Interviewer: The target is the enamine deaminase RidA from Actinomycetes, and the binder is a small designed protein.

Target sequence: MRIERFNPPGLQPTRGVTHVVRTTGGSTLHLSGQGAYNAENRLVGPGDYYAQCTQAFANVVTALEAAGATFADVVKATYYVVGLNQESLRQFSRALHEVPGYSPDRPPASTMIGVAALAYDEMLVEFDVTAVLP

Starting binder sequence: GIASLSEDDAEDLAYAILYYLQAKATGQYNPEQTKKYREIYKKNTGKNIDDVESLELELLAIDILFELQRRR

Structure prediction before any mutation:
């Protein structure tokens, strides 16, 4: 299995992403989107971007670990944010840098999208990731 | 502060941060470009960019880019 990361010089400077991640071989893990819900199905951190990002990332890590992966194995991520602005982006960045296995030197290919709403009114974020294992 | 920087200086600082982080992330260094980014960062902040955590750099770049957007 190989994972190659590169940022072609013809593209804009990256903003916390890798422009291209090529994977060869291995198993692909597709996670359902993860919101800030705990195991009791209650939202953690109503109105609080940092708390919701922290819990949503913890849920991503839980799902990855159940399959024998870590966040270091994530190759593609799509981040959905209700009310995307300077402040919510700052809180997202704080939470991401605390994720076990995340390295700012080897980020996944990713997209961040400001959305009008998620499935439930209390949700501020939902994270959709794909990982690759040997 | 960011508010005290001219639009040109703020833009130079933001791009220096972004290109520096990109070079680290891929291991693809251009010695001349990398030197330029370190010099721009030190000129505008008084710090060596190599000594600054990636989160702090990202937050500063976010703040600068939104400030530039507000000015335009």
């Amino acid at each position: 299995m190989r994972i190659e990361r590169f940022n072609p010089p013809g593209l804009q400077p990256t903003r916390g992403v890798t422009h291209v991640v090529r994977t060869t071989g291995g198993s692909t893990l597709h996670l359902s989107g993860q919101g800030a819900y705990n195991a009791e199905n209650r939202l953690v951190g109503p109105g609080d971007y940092y708390a919701q990002c922290t819990q949503a990332f913890a849920n991503v890590v839980t799902a990855l670990e159940a399959a024998g992966a870590t966040f270091a194995d994530v190759v593609k991520a799509t981040y959905y944010v209700v009310g995307l602005n300077q402040e919510s982006l700052r809180q997202f960045s704080r939470a991401l840098h605390e994720v076990p296995g995340y390295s700012p030197d080897r980020p996944p290919a990713s997209t961040m999208i400001g959305v009008a709403a998620l499935a439930y009114d209390e949700m501020l974020v939902e994270f959709d990731v794909t990982a690759v294992l040997p | 502060g960011i508010a005290s920087l001219s639009e040109d200086d703020a833009e130079d600082l933001a791009y220096a941060i972004l290109y520096y982080l990109q070079a680290k992330a891929t291991g693809q260094y251009n010695p001349e470009q990398t030197k330029k980014y370190r010099e721009i960062y030190k000129k505008n902040t008084g710090k060596n960019i190599d000594d600054v955590e990636s989160l702090e750099l990202e937050l500063l770049a976010i703040d600068i880019l939104f400030e530039l957007q507000r000015r335009r």

Designer: Everything said here about structure and binding is a computed prediction; none of it has been measured in an assay.

Interviewer: The first variant combines three mutations: Ala25Asn on helix 1, with Leu59Met and Ile62Met on helix 3. What do the old residues touch?

Designer: Ala25 sits against the target's Asp105 and Pro107, Leu59 against its Arg90, and Ile62 against its Leu89. With all three changed, computed binding goes down sharply, so the starting design remains the working design. The model no longer settles on a trustworthy placement, which leaves no new contacts to read. Methionine is nonpolar like the residues it replaces, so the contacts don't explain the size of the drop, or which mutation causes it.

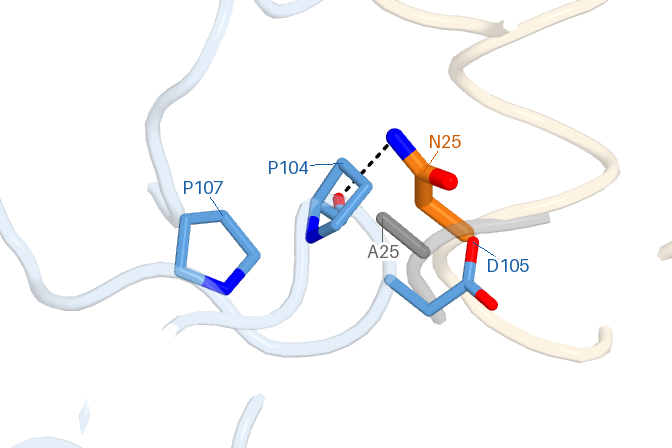
Ala25Asn beside the target's Pro104, Asp105 and Pro107, with the old side chain gray, the new one orange and the target blue. These views use one predicted model apiece and draw its polar contacts as dashes; some don't hold up in repeat predictions, and the text doesn't count them.

Interviewer: Next come Glu58Met, Leu59His and Phe66Val, all on helix 3. What is at stake there?

Designer: Glu58 hydrogen-bonds to the target's His97 and also rests against it. Leu59 covers the target's Arg90, and Phe66 lies on Asn85 and Gln86. Computed binding goes down by a large margin, and the working design is unchanged. No dependable interface is predicted. The trio removes a charge, puts a polar ring where leucine was and shrinks an aromatic side chain; any of these could hurt, and the variant can't separate them.

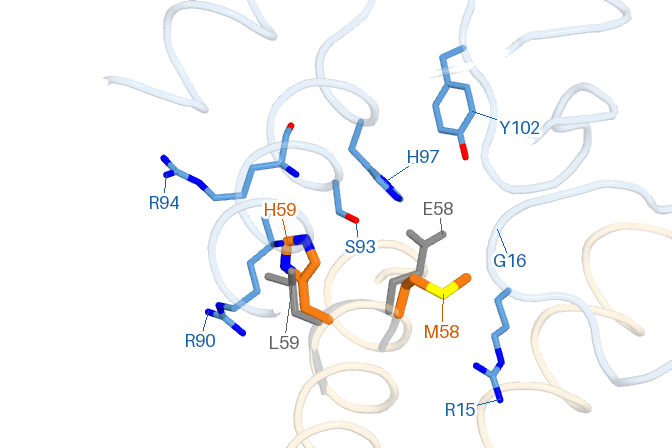
Glu58Met and Leu59His, laid onto the earlier design's pose, near the target's Arg90, Ser93, Arg94 and His97.

Interviewer: Now a single mutation on helix 1, Tyr15Arg. Does Tyr15 do anything at the interface?

Designer: Nothing lasting: it has no steady contact with the target. Computed binding stays level, and the mutation is not carried forward. Arg15 finds no steady partner either, which probably explains why swapping an aromatic ring for a positive charge matters so little.

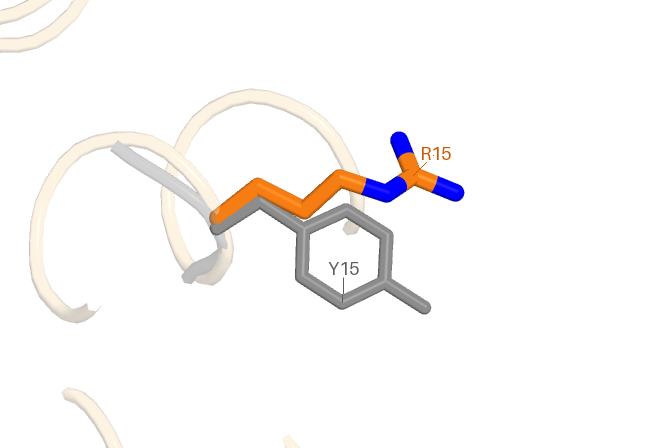
Tyr15Arg, with no target residue close enough to be drawn.

Interviewer: Leu55His is next, on helix 3. What does the leucine cover?

Designer: It nestles against three target residues, Ser93, Arg94 and His97. With histidine there, computed binding falls steeply, and the working design keeps Leu55. The predicted placement becomes unreliable. Histidine is more polar than leucine, so it is likely a poor substitute in a contact that relies on a nonpolar side chain.

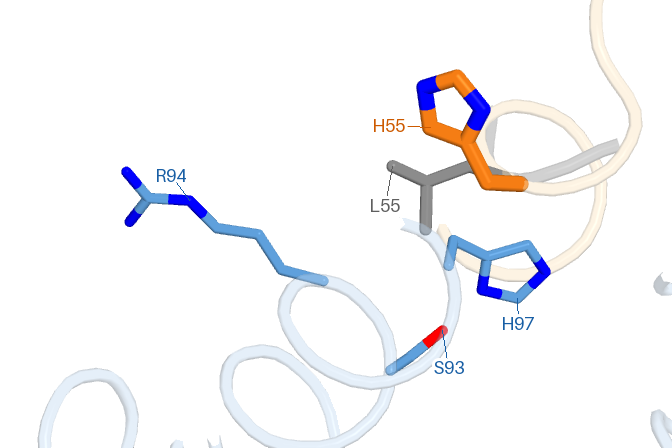
Leu55His beside the target's Ser93, Arg94 and His97.

Interviewer: Back to position 25, near the end of helix 1, this time with Ala25Pro alone. What happens to the alanine's contacts?

Designer: Ala25 touches the target's Asp105 and Pro107. For the proline variant, computed binding is essentially unchanged, so alanine stays. Pro25 still meets Asp105 but no longer Pro107. One small nonpolar residue has replaced another, and the lost contact was presumably worth little.

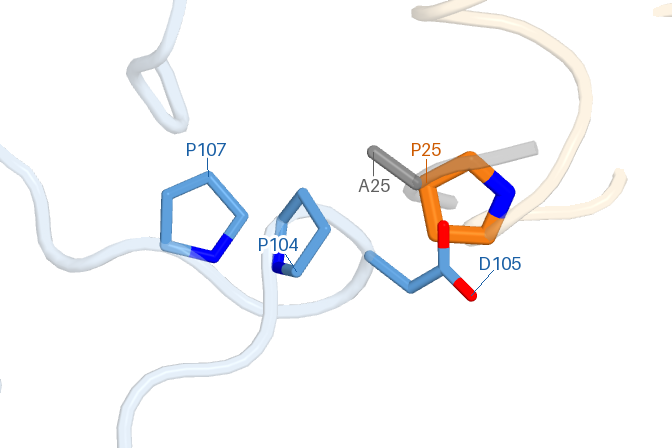
Ala25Pro near the target's Pro104, Asp105 and Pro107.

Interviewer: The next variant has Leu18Gln and Gln22Arg on helix 1, plus Phe66Arg on helix 3. What do those three hold?

Designer: Leu18 sits on the target's Pro13 and Arg15. Gln22 contacts Asn7 and Thr14, and its side chain hydrogen-bonds to the backbone of Thr14. Phe66 covers Asn85 and Gln86. Computed binding drops a long way, and none of the three is kept. The model offers no pose worth trusting. Two nonpolar side chains have become polar or charged, a likely source of trouble, though the mutations can't be judged one by one.

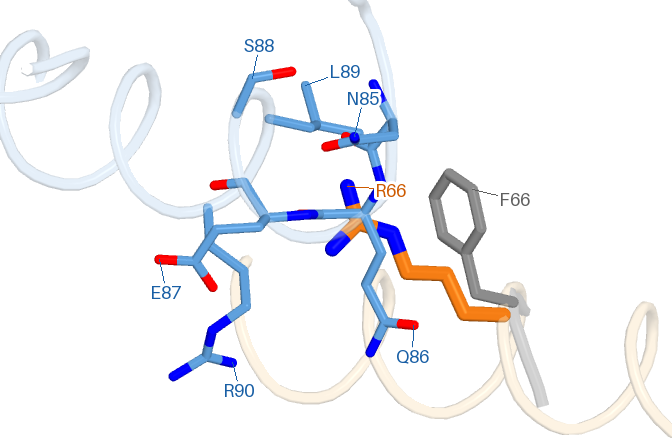
Phe66Arg, laid onto the earlier design's pose, near the target's Asn85, Gln86 and Leu89.

Interviewer: Another trio: Gln22Tyr on helix 1, with Ile62Glu and Leu65Lys on helix 3. What is there beforehand?

Designer: Gln22 has the Asn7 and Thr14 contacts just described, Ile62 lies against the target's Leu89, and Leu65 against its Arg15. The result is a severe fall in computed binding, and the working design stands. No clear interface survives in the prediction. Glu62 would set a charge against a leucine, and Lys65 would bring a positive charge to a positive arginine. Both look unfavorable, but their shares of the loss are unknown.

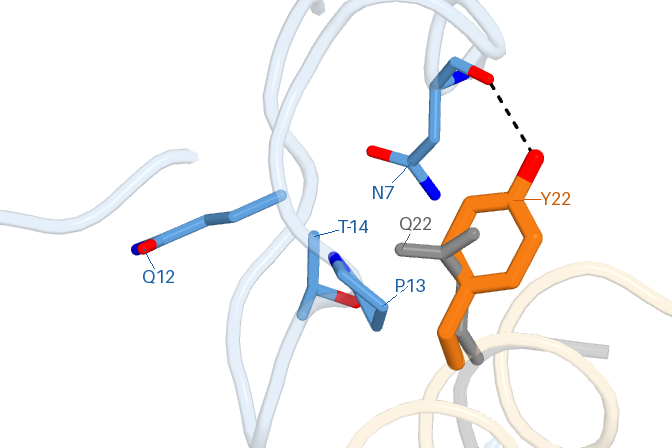
Gln22Tyr near the target's Asn7, Gln12, Pro13 and Thr14.

Interviewer: Then Gln28Ala, in the loop after helix 1. Is that glutamine engaged?

Designer: Only marginally; it grazes the target's Phe6 and Asn7. Computed binding does not move appreciably, and Gln28 is retained. Ala28 makes no steady contact. The glutamine had little to lose, which would account for the flat result.

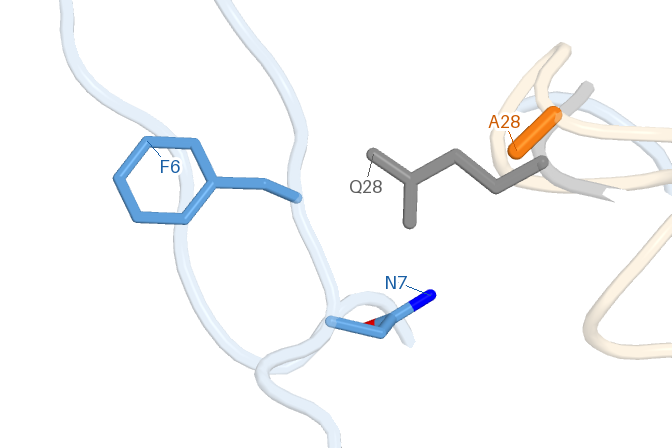
Gln28Ala near the target's Phe6 and Asn7.

Interviewer: Now Leu18Ala on helix 1, together with Phe66Leu and Arg70Glu on helix 3. What does Arg70 add to the picture?

Designer: It hydrogen-bonds to the target's Gln86, which Phe66 also touches, while Leu18 sits on Pro13 and Arg15. Computed binding plunges, so all three original residues stay. Again the complex has no well-defined predicted placement. Two side chains lose bulk and one reverses its charge; the loss may come from any of these, or from their sum.

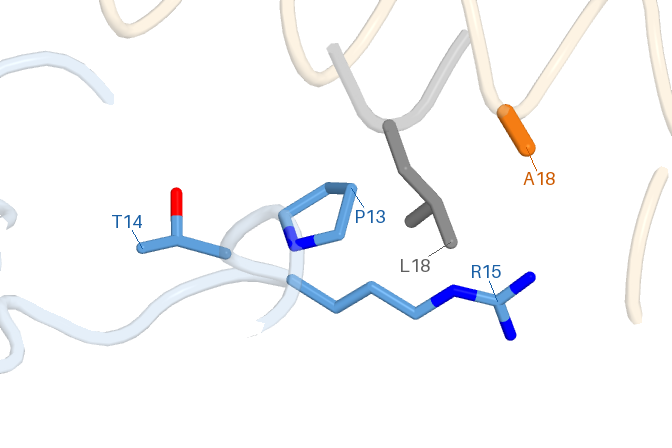
Leu18Ala near the target's Pro13, Thr14 and Arg15.

Interviewer: A single mutation follows, Asp63Leu on helix 3. What is the aspartate's role?

Designer: It forms a salt bridge with the target's Arg90 and a hydrogen bond to its Gln86. With leucine, computed binding goes down heavily, and Asp63 remains. The interface is no longer predicted with any certainty. Leucine can make neither interaction, and Arg90 probably loses its charged partner.

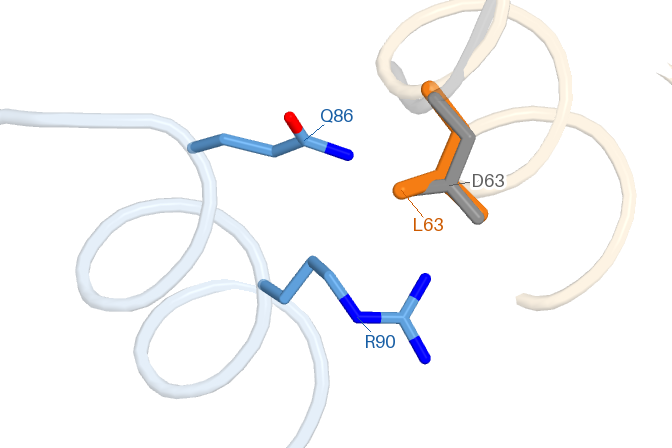
Asp63Leu, laid onto the earlier design's pose, near the target's Gln86 and Arg90.

Interviewer: Phe66Asn tests position 66 by itself. What does this one show?

Designer: Phe66 lies across the target's Asn85 and Gln86. Changing it alone sends computed binding far down, and the phenylalanine stays. The model finds no convincing pose. Asparagine is smaller and polar, so the likely loss is the broad nonpolar surface of the ring.

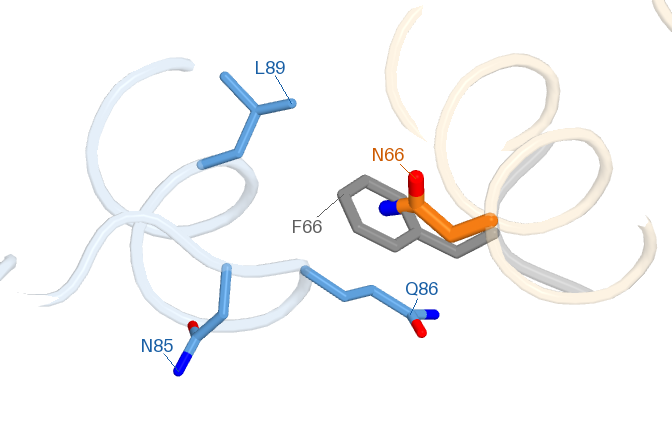
Phe66Asn, laid onto the earlier design's pose, near the target's Asn85, Gln86 and Leu89.

Interviewer: Next, Gly27Ser in the loop after helix 1, with Leu55Phe and Leu59Met on helix 3. Which of these residues touch the target?

Designer: Gly27 has no steady contact. Leu55 meets Ser93, Arg94 and His97, and Leu59 meets Arg90. Computed binding declines drastically, and the working design is untouched. No reliable arrangement emerges. Phenylalanine is nonpolar but bulkier than leucine, so poor fit at position 55 is possible, but the variant doesn't isolate it.

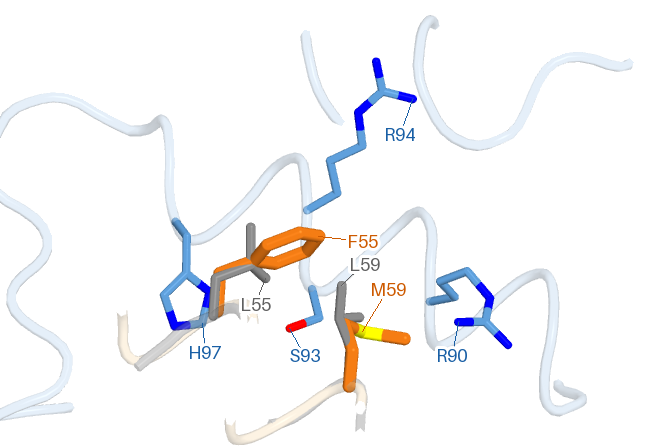
Leu55Phe and Leu59Met near the target's Arg90, Ser93, Arg94 and His97.

Interviewer: Ala25Asn returns, now without the two methionines. Does it behave differently alone?

Designer: The alanine starts with the same contacts, Asp105 and Pro107. This time computed binding goes up, and Ala25Asn enters the working design. Asn25 keeps both contacts, and its side chain adds a hydrogen bond to the backbone of the target's Val17. That polar group, which alanine lacks, is the likely reason. It also suggests that the earlier trio failed because of Leu59Met, Ile62Met or both.

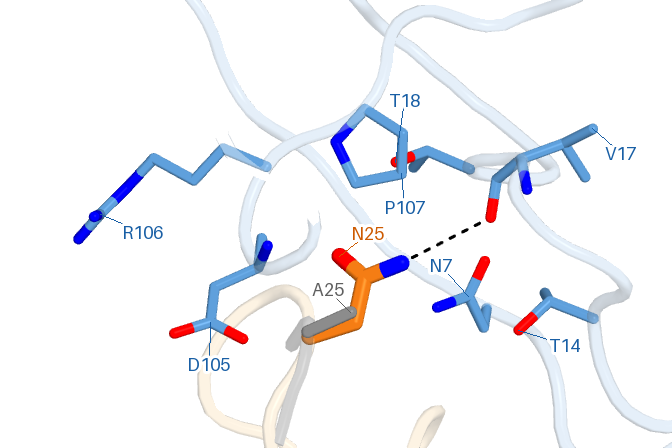
Ala25Asn near the target's Val17, Asp105 and Pro107.

Interviewer: With Asn25 in place, the next mutation is Asp63Thr. Can a smaller polar residue stand in for the aspartate?

Designer: Asp63 still has its salt bridge with Arg90 and its hydrogen bond to Gln86. Computed binding collapses with threonine, and Asp63 stays. No firm placement is predicted. Threonine is polar but uncharged, so, as with leucine, the missing negative charge is the probable problem.

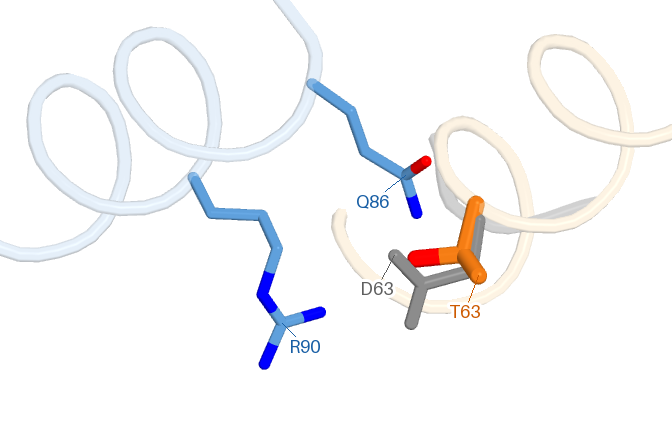
Asp63Thr, laid onto the earlier design's pose, near the target's Gln86 and Arg90.

Interviewer: Phe66His keeps a ring at position 66. Is that enough?

Designer: The phenylalanine's partners are still Asn85 and Gln86. Computed binding again goes down greatly, and Phe66 is kept. The pose can't be relied on. Histidine is aromatic but smaller and more polar, so a ring alone seems insufficient here; a large nonpolar one appears to be needed.

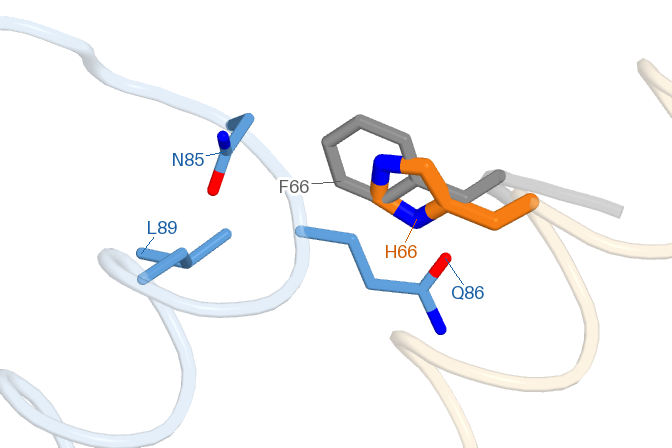
Phe66His near the target's Asn85, Gln86 and Leu89.

Interviewer: What about Lys24Arg on helix 1, one positive charge for another?

Designer: In the working design Lys24 only brushes the target's Asp105. Computed binding remains about where it was, so lysine stays. Arg24 does gain a closer contact and a salt bridge with Asp105. The contacts alone don't explain why that brings no benefit.

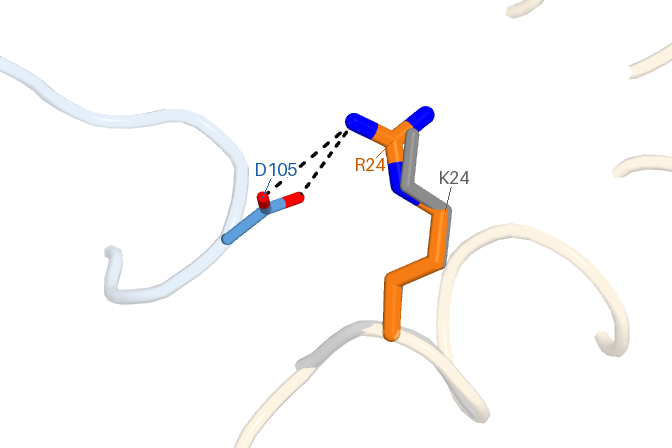
Lys24Arg near the target's Asp105.

Interviewer: Now three mutations on helix 1: Tyr15Arg, Lys24Arg and Asn25Gln. What do the old residues contribute at this stage?

Designer: Tyr15 now rests on the target's Pro13, Lys24 grazes Asp105, and Asn25 has its Val17 backbone hydrogen bond plus contacts with Asp105 and Pro107. Computed binding comes out roughly even, and the trio is not adopted. Gln25 keeps all of Asn25's contacts and adds hydrogen bonds to Asn7 and Thr14. Arg15 has no steady contact, and Arg24 does no more than the lysine did. Elsewhere, Ile62 gains Arg90, but Tyr19 loses Pro13 and Gln22 loses its packing against Asn7 and Thr14. Gains and losses may cancel.

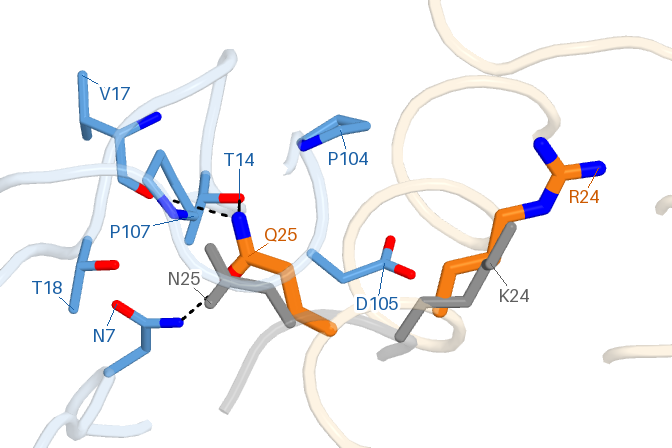
Asn25Gln and Lys24Arg near the target's Asn7, Thr14, Val17, Asp105 and Pro107.

Interviewer: Ser54Thr is a small step at the start of helix 3. What does the serine touch?

Designer: The target's Pro104. Computed binding shows no real change, and serine stays. Thr54 keeps Pro104 and also reaches His97, perhaps through its extra methyl group, while Asn25 picks up a hydrogen bond to Asn7. These additions don't register in the overall prediction.

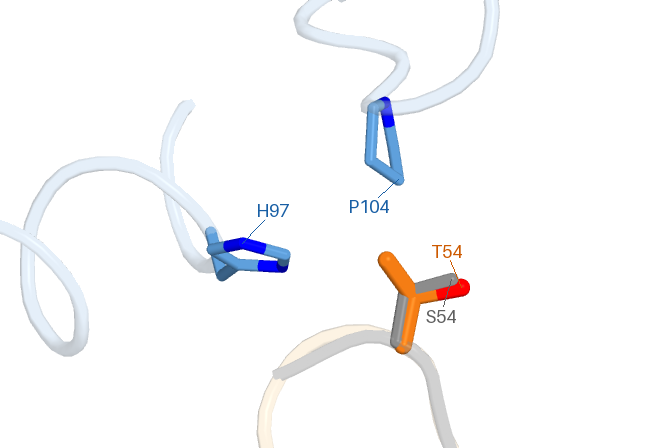
Ser54Thr near the target's His97 and Pro104.

Interviewer: The next variant joins Asn25Gln and Ser54Thr with Glu53Asp, in the loop before helix 3. What does Glu53 do?

Designer: It has no steady contact with the target; Asn25 and Ser54 have the contacts already described. Computed binding goes up, and all three mutations enter the working design. Gln25 hydrogen-bonds to Asn7, Thr14 and the backbone of Val17, and still touches Asp105 and Pro107. Thr54 meets His97 and Pro104, while Asp53 touches nothing steadily. The longer polar side chain at 25 may help, but the credit can't be divided.

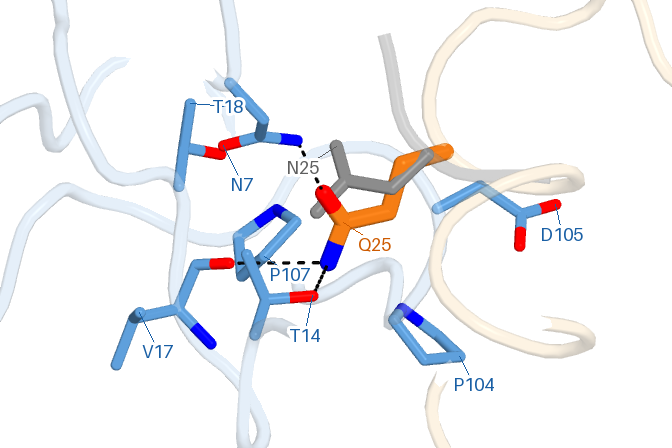
Asn25Gln near the target's Asn7, Thr14, Val17, Asp105 and Pro107.

Interviewer: Which design finishes on top?

Designer: That last one. It differs from the start by Ala25Gln, Glu53Asp and Ser54Thr, and its computed binding is far higher than the starting design's.

Final binder sequence: GIASLSEDDAEDLAYAILYYLQAKQTGQYNPEQTKKYREIYKKNTGKNIDDVDTLELELLAIDILFELQRRR

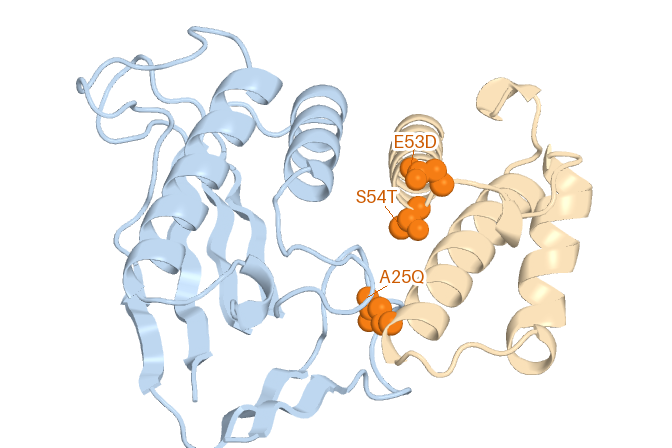
The whole final complex, with the target pale blue, the binder pale orange and the side chains that differ from the start as orange spheres.

Interviewer: So what does this target want from a binder?

Designer: The predictions favor a helix 3 that keeps three side chains. Position 66 needs a large nonpolar ring over Asn85 and Gln86; asparagine and histidine each fail there alone. Position 63 needs a negative charge for Arg90, since leucine and threonine both fail. Position 55 favors leucine against Ser93, Arg94 and His97; histidine fails alone, and phenylalanine fails only in company.

On helix 1, position 25 rewards a polar side chain that can reach the Val17 backbone. Asparagine helps by itself; glutamine reaches further, to Asn7 and Thr14, but its own benefit is not isolated.

Leu18, Gln22, Glu58, Leu59, Ile62, Leu65 and Arg70 also touch the target. They were changed only in groups that failed, so keeping them is the cautious choice, not a proven need. Positions 15, 24 and 28 tolerate the single changes tried, as does 54, so they offer freedom more than gain.

What to avoid is polar replacements at 55 and 66, loss of the charge at 63, and several simultaneous changes among the contact residues of helix 3.